Interviewer: What surface does this minibinder cover on its target, a DUF721 domain-containing protein from the Parcubacteria group?

Target: MFNDIQSIFLKTIKRSGLGKRVEEAQVLESFNKVIDQLLPGDLRDKVRPMYFNQGSLAVASLSSFATDEIKAKESEIIKIINQELAGFVVKKFIYLT

Starting binder: SPAITAALEERMWALLEEFVELWFRNQALEDPRLERIGERLKRRLSRAKQRAFDAVQGGDYDGSRDGIQAMRRVVRRMRSVVEGGERRAAQ

Structure prediction before any mutation:
Amino acid sequence: MFNDIQSIFLKTIKRSGLGKRVEEAQVLESFNKVIDQLLPGDLRDKVRPMYFNQGSLAVASLSSFATDEIKAKESEIIKIINQELAGFVVKKFIYLT
Amino acid sequence: SPAITAALEERMWALLEEFVELWFRNQALEDPRLERIGERLKRRLSRAKQRAFDAVQGGDYDGSRDGIQAMRRVVRRMRSVVEGGERRAAQ
């Protein structure tokens, strides 16, 4: 009974396109969780995930050094995010700053 | 002052967030001319952001504010480009 309602709701989200907003929020949250684990505090505060669409995650930073650290770890970060989301969700980062 | 530094950095973040949203709206227009303009504006934003950040890290708060104003001008230009493109696409 309760599981049937949840199943119908999830199918409706996927069909209506609201799943893109939920997926983006999950990707951004997962990225922040991962960089909290992988980066020193002084660097992780200089990086933010900004936007996610169609496999691309836009990453901004205040510092070119922080950008370089994320680039060096990009594959590892993507693997962890996709493991948490149980799918091939994030394909690449886009560095817009 | 850590409080002043944090406030200036948050202003930089707000502008970066706005630009990124505009960047993806521009990409959705699929117009190569607007794409080239967006690339130029991205490079200008990146330079202004680096100047503002380097200034605040060196304690030059006025220099950081000048860099932030340069960032604002780029974001305004990008918004104009994107909104103009969206109006034409809707016609």

Designer: Two binder helices lie across the target's strands and neighbouring loops, covering positively charged K46 and R48 and hydrophobic M50, Y51, L62 and L96. All structures and binding outcomes here are computed, not measured. Swaps are always in the binder, and the residues it touches are the target's.

Interviewer: Would E to Q at position 9, F to A at 24 and K to R at 42 strengthen the modelled grip?

Designer: E9 pairs with K46 and touches L62, F24 covers Y51, A58, I94 and L96, and K42 meets L96. Yes, predicted binding strengthens, making this the parent, the design that further swaps build on. Q9 loses the salt bridge and A24 only grazes Y51, but R42 hydrogen-bonds to L96's backbone and V20 reaches Y51. The helices may settle closer, though no swap is isolated.

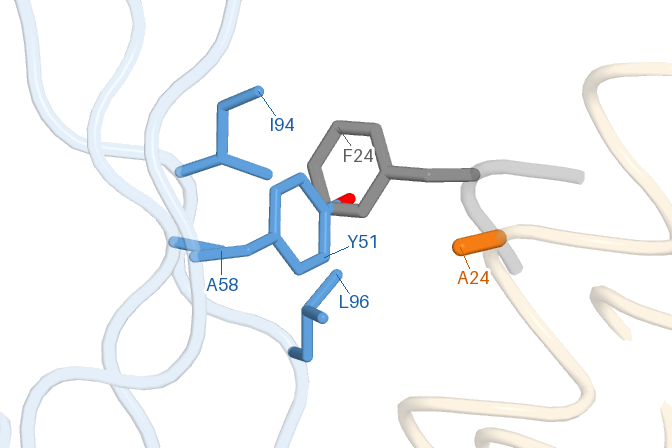
F to A at position 24, old side chain gray and new orange, with target Y51, A58, I94 and L96 in blue. Throughout, dashed lines are the polar contacts of just the one model drawn; some don't hold up in repeat predictions, and the text doesn't count them.

Interviewer: How does W to F at position 13, with L to F at 16 and F to Y at 53, compare?

Designer: W13 spans K46 to R48, M50 and A60 to L62; L16 touches T97; F53 meets K46, L62 and S63. This design probably underperforms the parent. F13 loses S61, the binder shifts, and E17's salt bridge to R48 breaks. The smaller ring may seat the helix poorly.

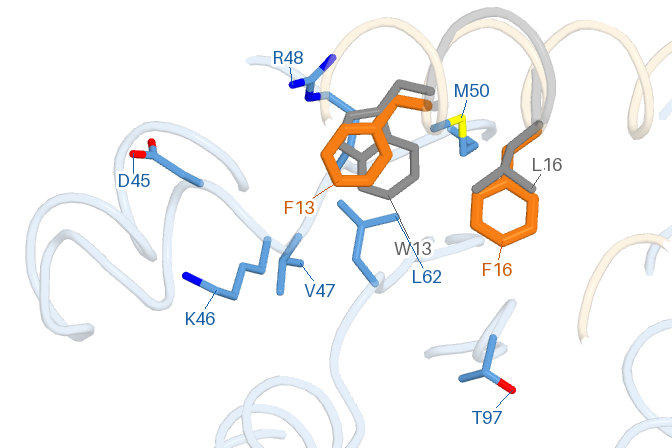
W to F at position 13 and L to F at 16, overlaid near target R48, M50 and L62.

Interviewer: Is W to Y at position 13, with E to K at 17 and R to F at 42, worth synthesizing, judging by predicted affinity?

Designer: Beside W13's patch, E17 meets R48 and M50, while R42 holds L96. No, it is expected to bind far worse. Y13 and K17 find backbone hydrogen bonds, but the binder moves, taking F42 to target F2 and I5. Lysine near R48 plausibly adds repulsion.

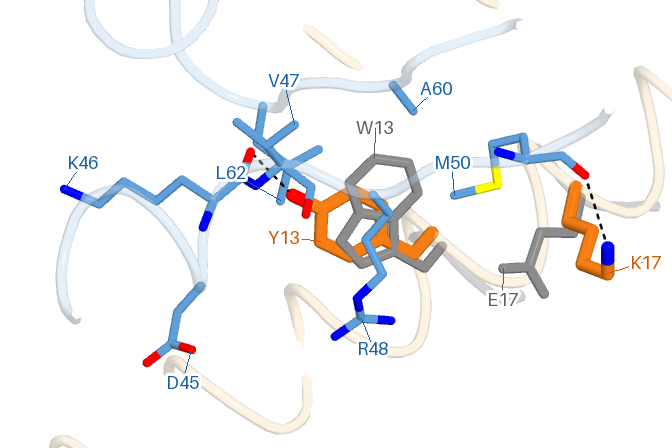
W to Y at position 13 and E to K at 17, overlaid near target K46, R48 and M50.

Interviewer: Do W to Y at position 23 and A to M at 24 improve recognition?

Designer: W23 rests on L96, and A24 skims Y51. No, predicted recognition is unaffected, so the parent stays. Y23 keeps L96 and M24 presses against Y51, perhaps offsetting lost backbone bonds from R42 and K49.

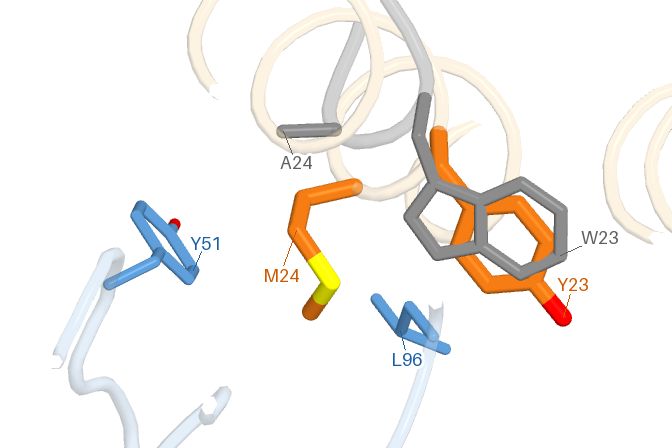
W to Y at position 23 and A to M at 24, with target Y51 and L96.

Interviewer: How would you classify just W to F at position 13 and L to F at 16?

Designer: W13 covers the strands and L16 meets T97. The pair is predicted to be strongly affinity-reducing. F16 adds A60 and L96, but the binder shifts and E17 loses R48 again. Y53 apparently softens the damage in the earlier design.

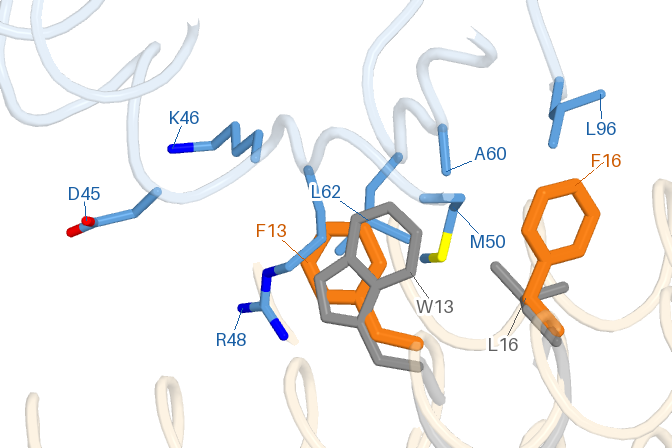
W to F at position 13 and L to F at 16, overlaid near target R48, A60 and L96.

Interviewer: Is the target predicted to be held more firmly with L to Y at position 16, E to H at 17 and K to L at 49?

Designer: L16 and K49 touch T97, K49 bonds to L62's backbone, and E17 pairs with R48. No, a much weaker hold is expected. No reliable bound arrangement emerges, so contacts cannot explain it.

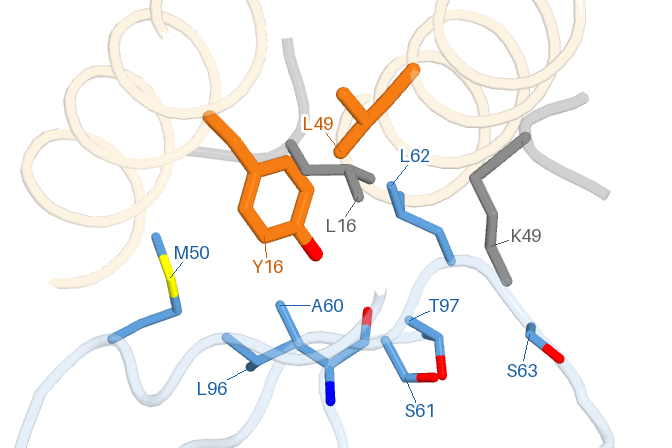
L to Y at position 16 and K to L at 49, with target L62 and T97.

Interviewer: Would K to M at position 49, Q to E at 50 and F to R at 53 tighten the predicted grip?

Designer: K49 and Q50 bond to the backbone at L62 and S64, and F53 covers K46, L62 and S63. No, the modelled grip weakens greatly. Both bonds vanish and R53 reaches T97's backbone, possibly drawing the binder out of place.

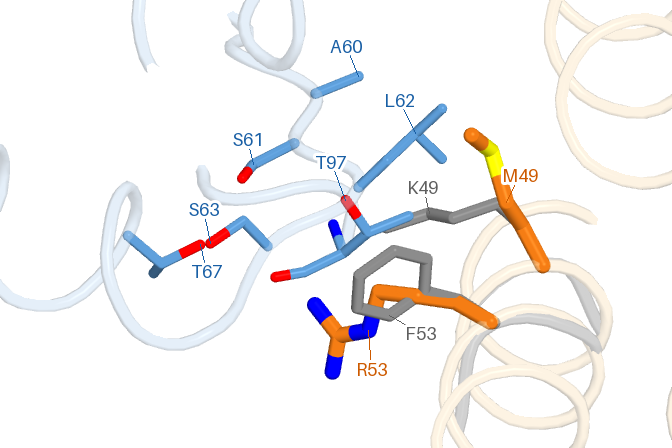
F to R at position 53 and K to M at 49, overlaid near target L62 and T97.

Interviewer: How do you rate W to F at position 13, V to F at 20 and A to L at 24?

Designer: W13 and V20 share M50, V20 also meets Y51 and L96, and A24 brushes Y51. This probably falls below the parent. F20 reaches A58, but both new rings miss M50, suggesting a poorer fit over the strands.

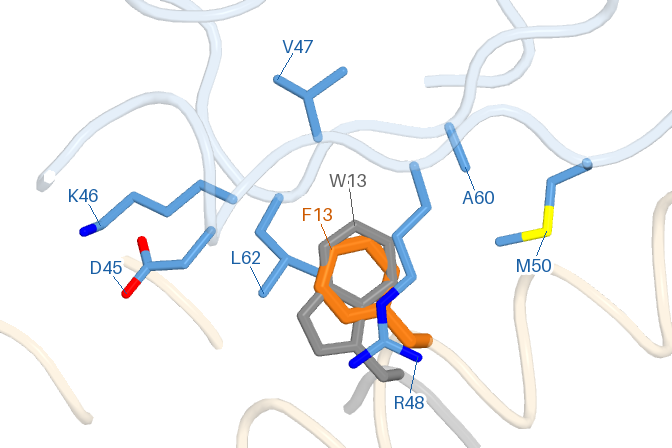
W to F at position 13, with target R48, M50 and L62.

Interviewer: Is W to F at position 13, with V to L at 20 and K to F at 49, worth making?

Designer: W13 and V20 lie against M50, and K49 against L62 and T97. No, it is predicted to bind far worse. Its placement is too uncertain to show why.

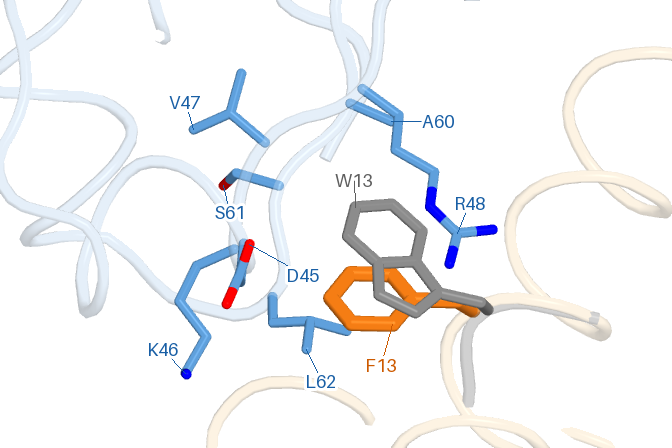
W to F at position 13, laid onto the parent's pose near target K46, R48 and L62.

Interviewer: Does recognition improve with A to G at position 24, R to M at 42 and K to Q at 49?

Designer: A24 grazes Y51, while R42 and K49 bond to the backbone at L96 and L62. No, predicted recognition worsens sharply. Q49 keeps its bond, M42 cannot, and V20 and W23 leave L96. Glycine may also loosen the helix.

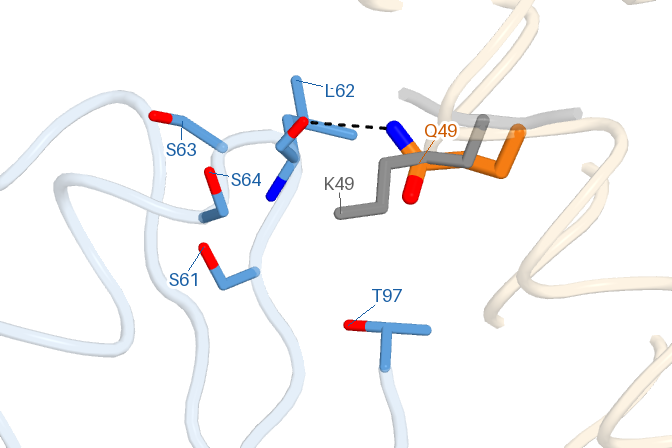
K to Q at position 49, with target L62 and T97.

Interviewer: Which class fits Q to L at position 9, E to Q at 10 and L to M at 16?

Designer: Q9 touches L62, E10 pairs with R48, and L16 meets T97. Affinity-reducing, by prediction. M16 adds L62, but L9 hardly reaches it and Q10 has no stable partner. Losing the charge pair may contribute.

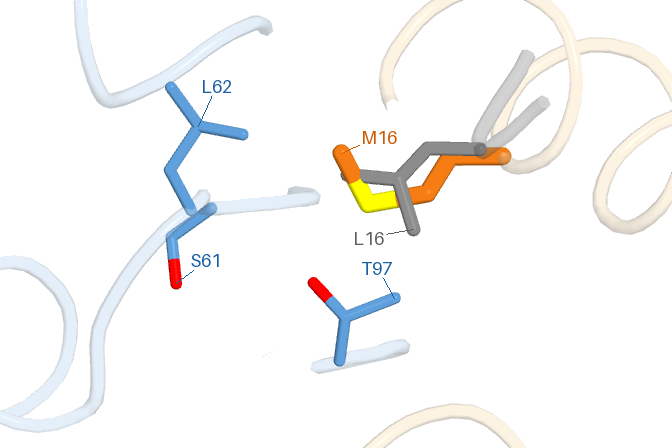
L to M at position 16, with target S61, L62 and T97.

Interviewer: Do L to F at position 16, E to Y at 17 and S to L at 46 give a firmer predicted hold?

Designer: Binder L16 and S46 touch T97, and E17 pairs with R48. No, the computed hold is much weaker. Y17 hydrogen-bonds to R48 and F16 reaches M50, A60 and L96, but W23 and R42 lose L96, perhaps displaced by the added bulk.

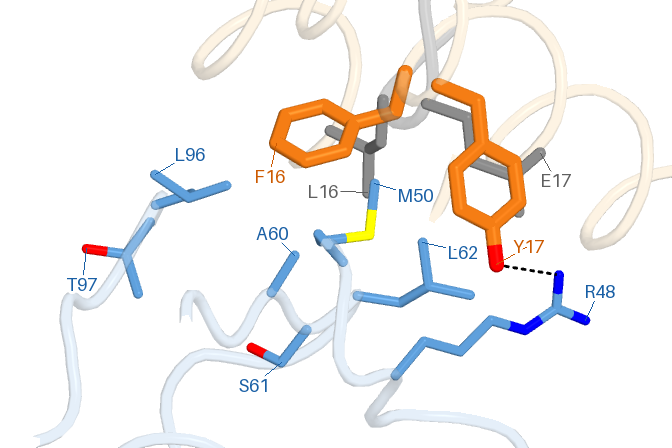
L to F at position 16 and E to Y at 17, with target R48, M50 and L96.

Interviewer: Would V to R at position 20 and K to A at 49 strengthen modelled binding?

Designer: V20 sits among M50, Y51 and L96, and K49 holds L62 and T97. No, predicted binding drops steeply. There is no dependable pose, though burying a charge in that hydrophobic patch could be costly.

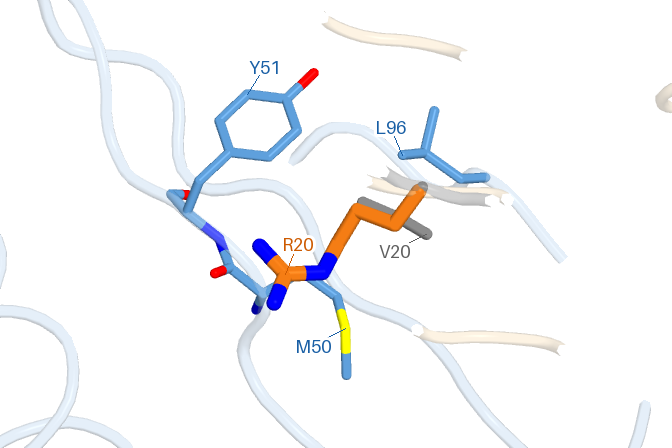
V to R at position 20, laid onto the parent's pose near target M50, Y51 and L96.

Interviewer: How do V to A at position 20 and F to S at 53 compare?

Designer: V20 occupies that same patch, and F53 covers K46, L62 and S63. This probably outperforms the parent, and replaces it. A20 keeps M50 and Y51, S53 hydrogen-bonds to L62's backbone, L16 moves to A60, and A24 settles on Y51. Smaller side chains may allow closer seating, but either swap could be responsible.

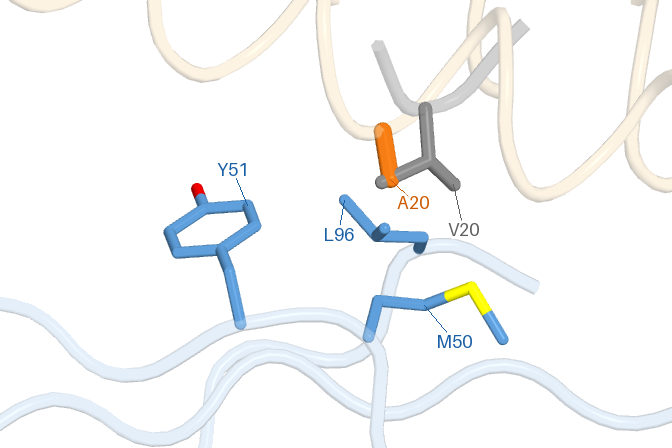
V to A at position 20, with target M50, Y51 and L96.

Interviewer: Is Q to E at position 9, with E to P at 21 and S to Y at 53, worth synthesizing?

Designer: Q9 and S53 contact L62, while E21 has no lasting partner. Probably not; predicted binding looks unchanged. E9 regains K46 and Y53 covers K46, L62 and S63, perhaps balancing serine's lost bond and proline's strain on the helix.

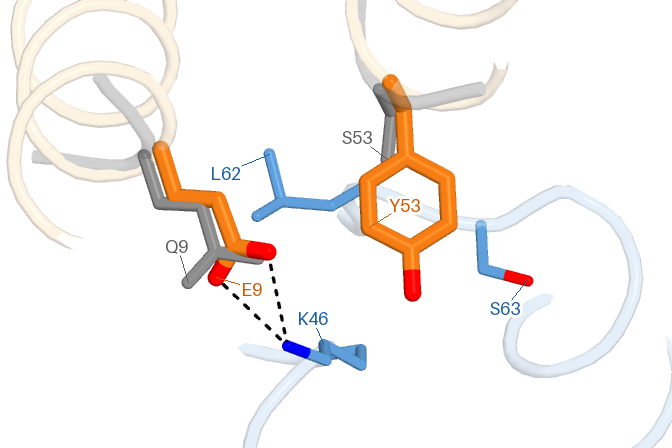
S to Y at position 53 and Q to E at 9, with target K46, L62 and S63.

Interviewer: Do W to F at position 13, L to F at 16 and E to P at 21 improve recognition?

Designer: W13 spans its broad patch, L16 touches A60, and E21 is free. No, modelled recognition is far worse. F13 loses M50, A60 and S61, and Q50 releases S64, again suggesting that phenylalanine covers too little.

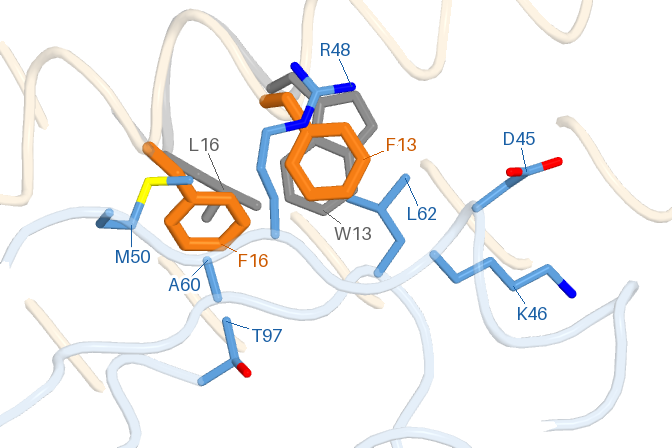
W to F at position 13 and L to F at 16, with target M50, A60 and T97.

Interviewer: How would you classify Q to M at position 27, L to S at 45 and K to I at 49?

Designer: Q27 brushes I94, L45 meets T97, and K49 touches S61, L62 and T97. Neutral, by prediction. M27 and S45 touch little, but I49 keeps L62 and S53 now nestles against it, which may compensate.

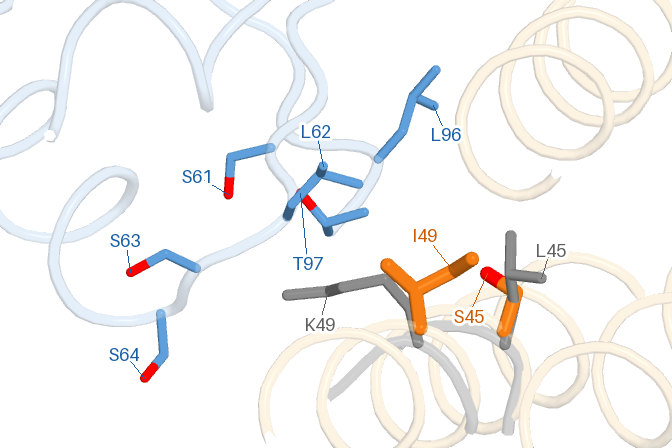
K to I at position 49 and L to S at 45, with target L62, L96 and T97.

Interviewer: Is the target expected to be bound more firmly with Q to E at position 9 and E to G at 17?

Designer: Q9 touches L62, and E17 meets R48 and M50. No, about as firmly in the prediction, so the parent stays. G17 gives up R48, but E9 pairs with K46, possibly trading one salt bridge for another.

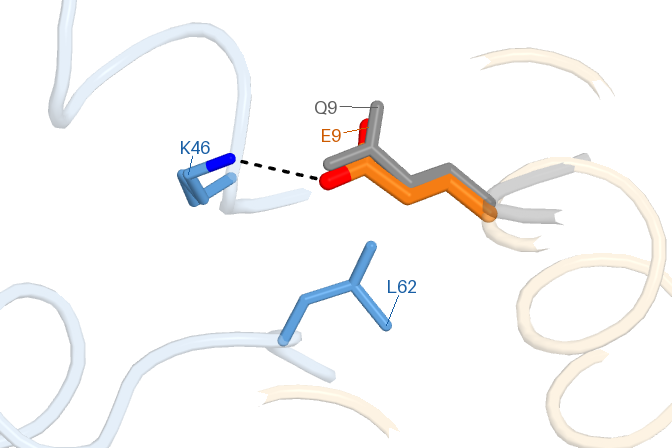
Q to E at position 9, with target K46 and L62.

Interviewer: Which design is best overall?

Designer: The one carrying E to Q at position 9, V to A at 20, F to A at 24, K to R at 42 and F to S at 53. It is predicted to bind far better than the start, with a confidently modelled interface.

Final binder: SPAITAALQERMWALLEEFAELWARNQALEDPRLERIGERLRRRLSRAKQRASDAVQGGDYDGSRDGIQAMRRVVRRMRSVVEGGERRAAQ

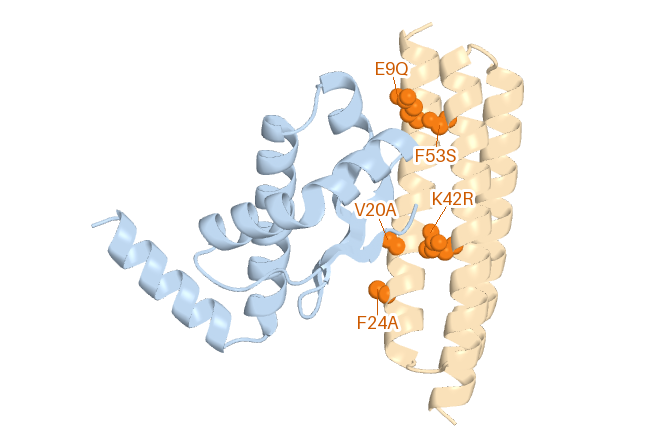
The final complex, target pale blue and binder pale orange, with changed side chains as orange spheres.

Interviewer: What does this target want from a binder?

Designer: The predictions favor tryptophan at position 13, spread between target K46, M50 and L62. They favor alanines at 20 and 24 against Y51, glutamates at 10 and 17 facing R48, an aromatic at 23 and arginine at 42 on L96, and polar side chains at 50 and 53 that bond to the target's backbone. Binder E17, K49 and S53 are replaceable in some combinations.

They disfavor replacing W13, putting aromatics at 16 or enlarging 20, since every such design fares worse. Because the swaps come in groups, these preferences remain inferences.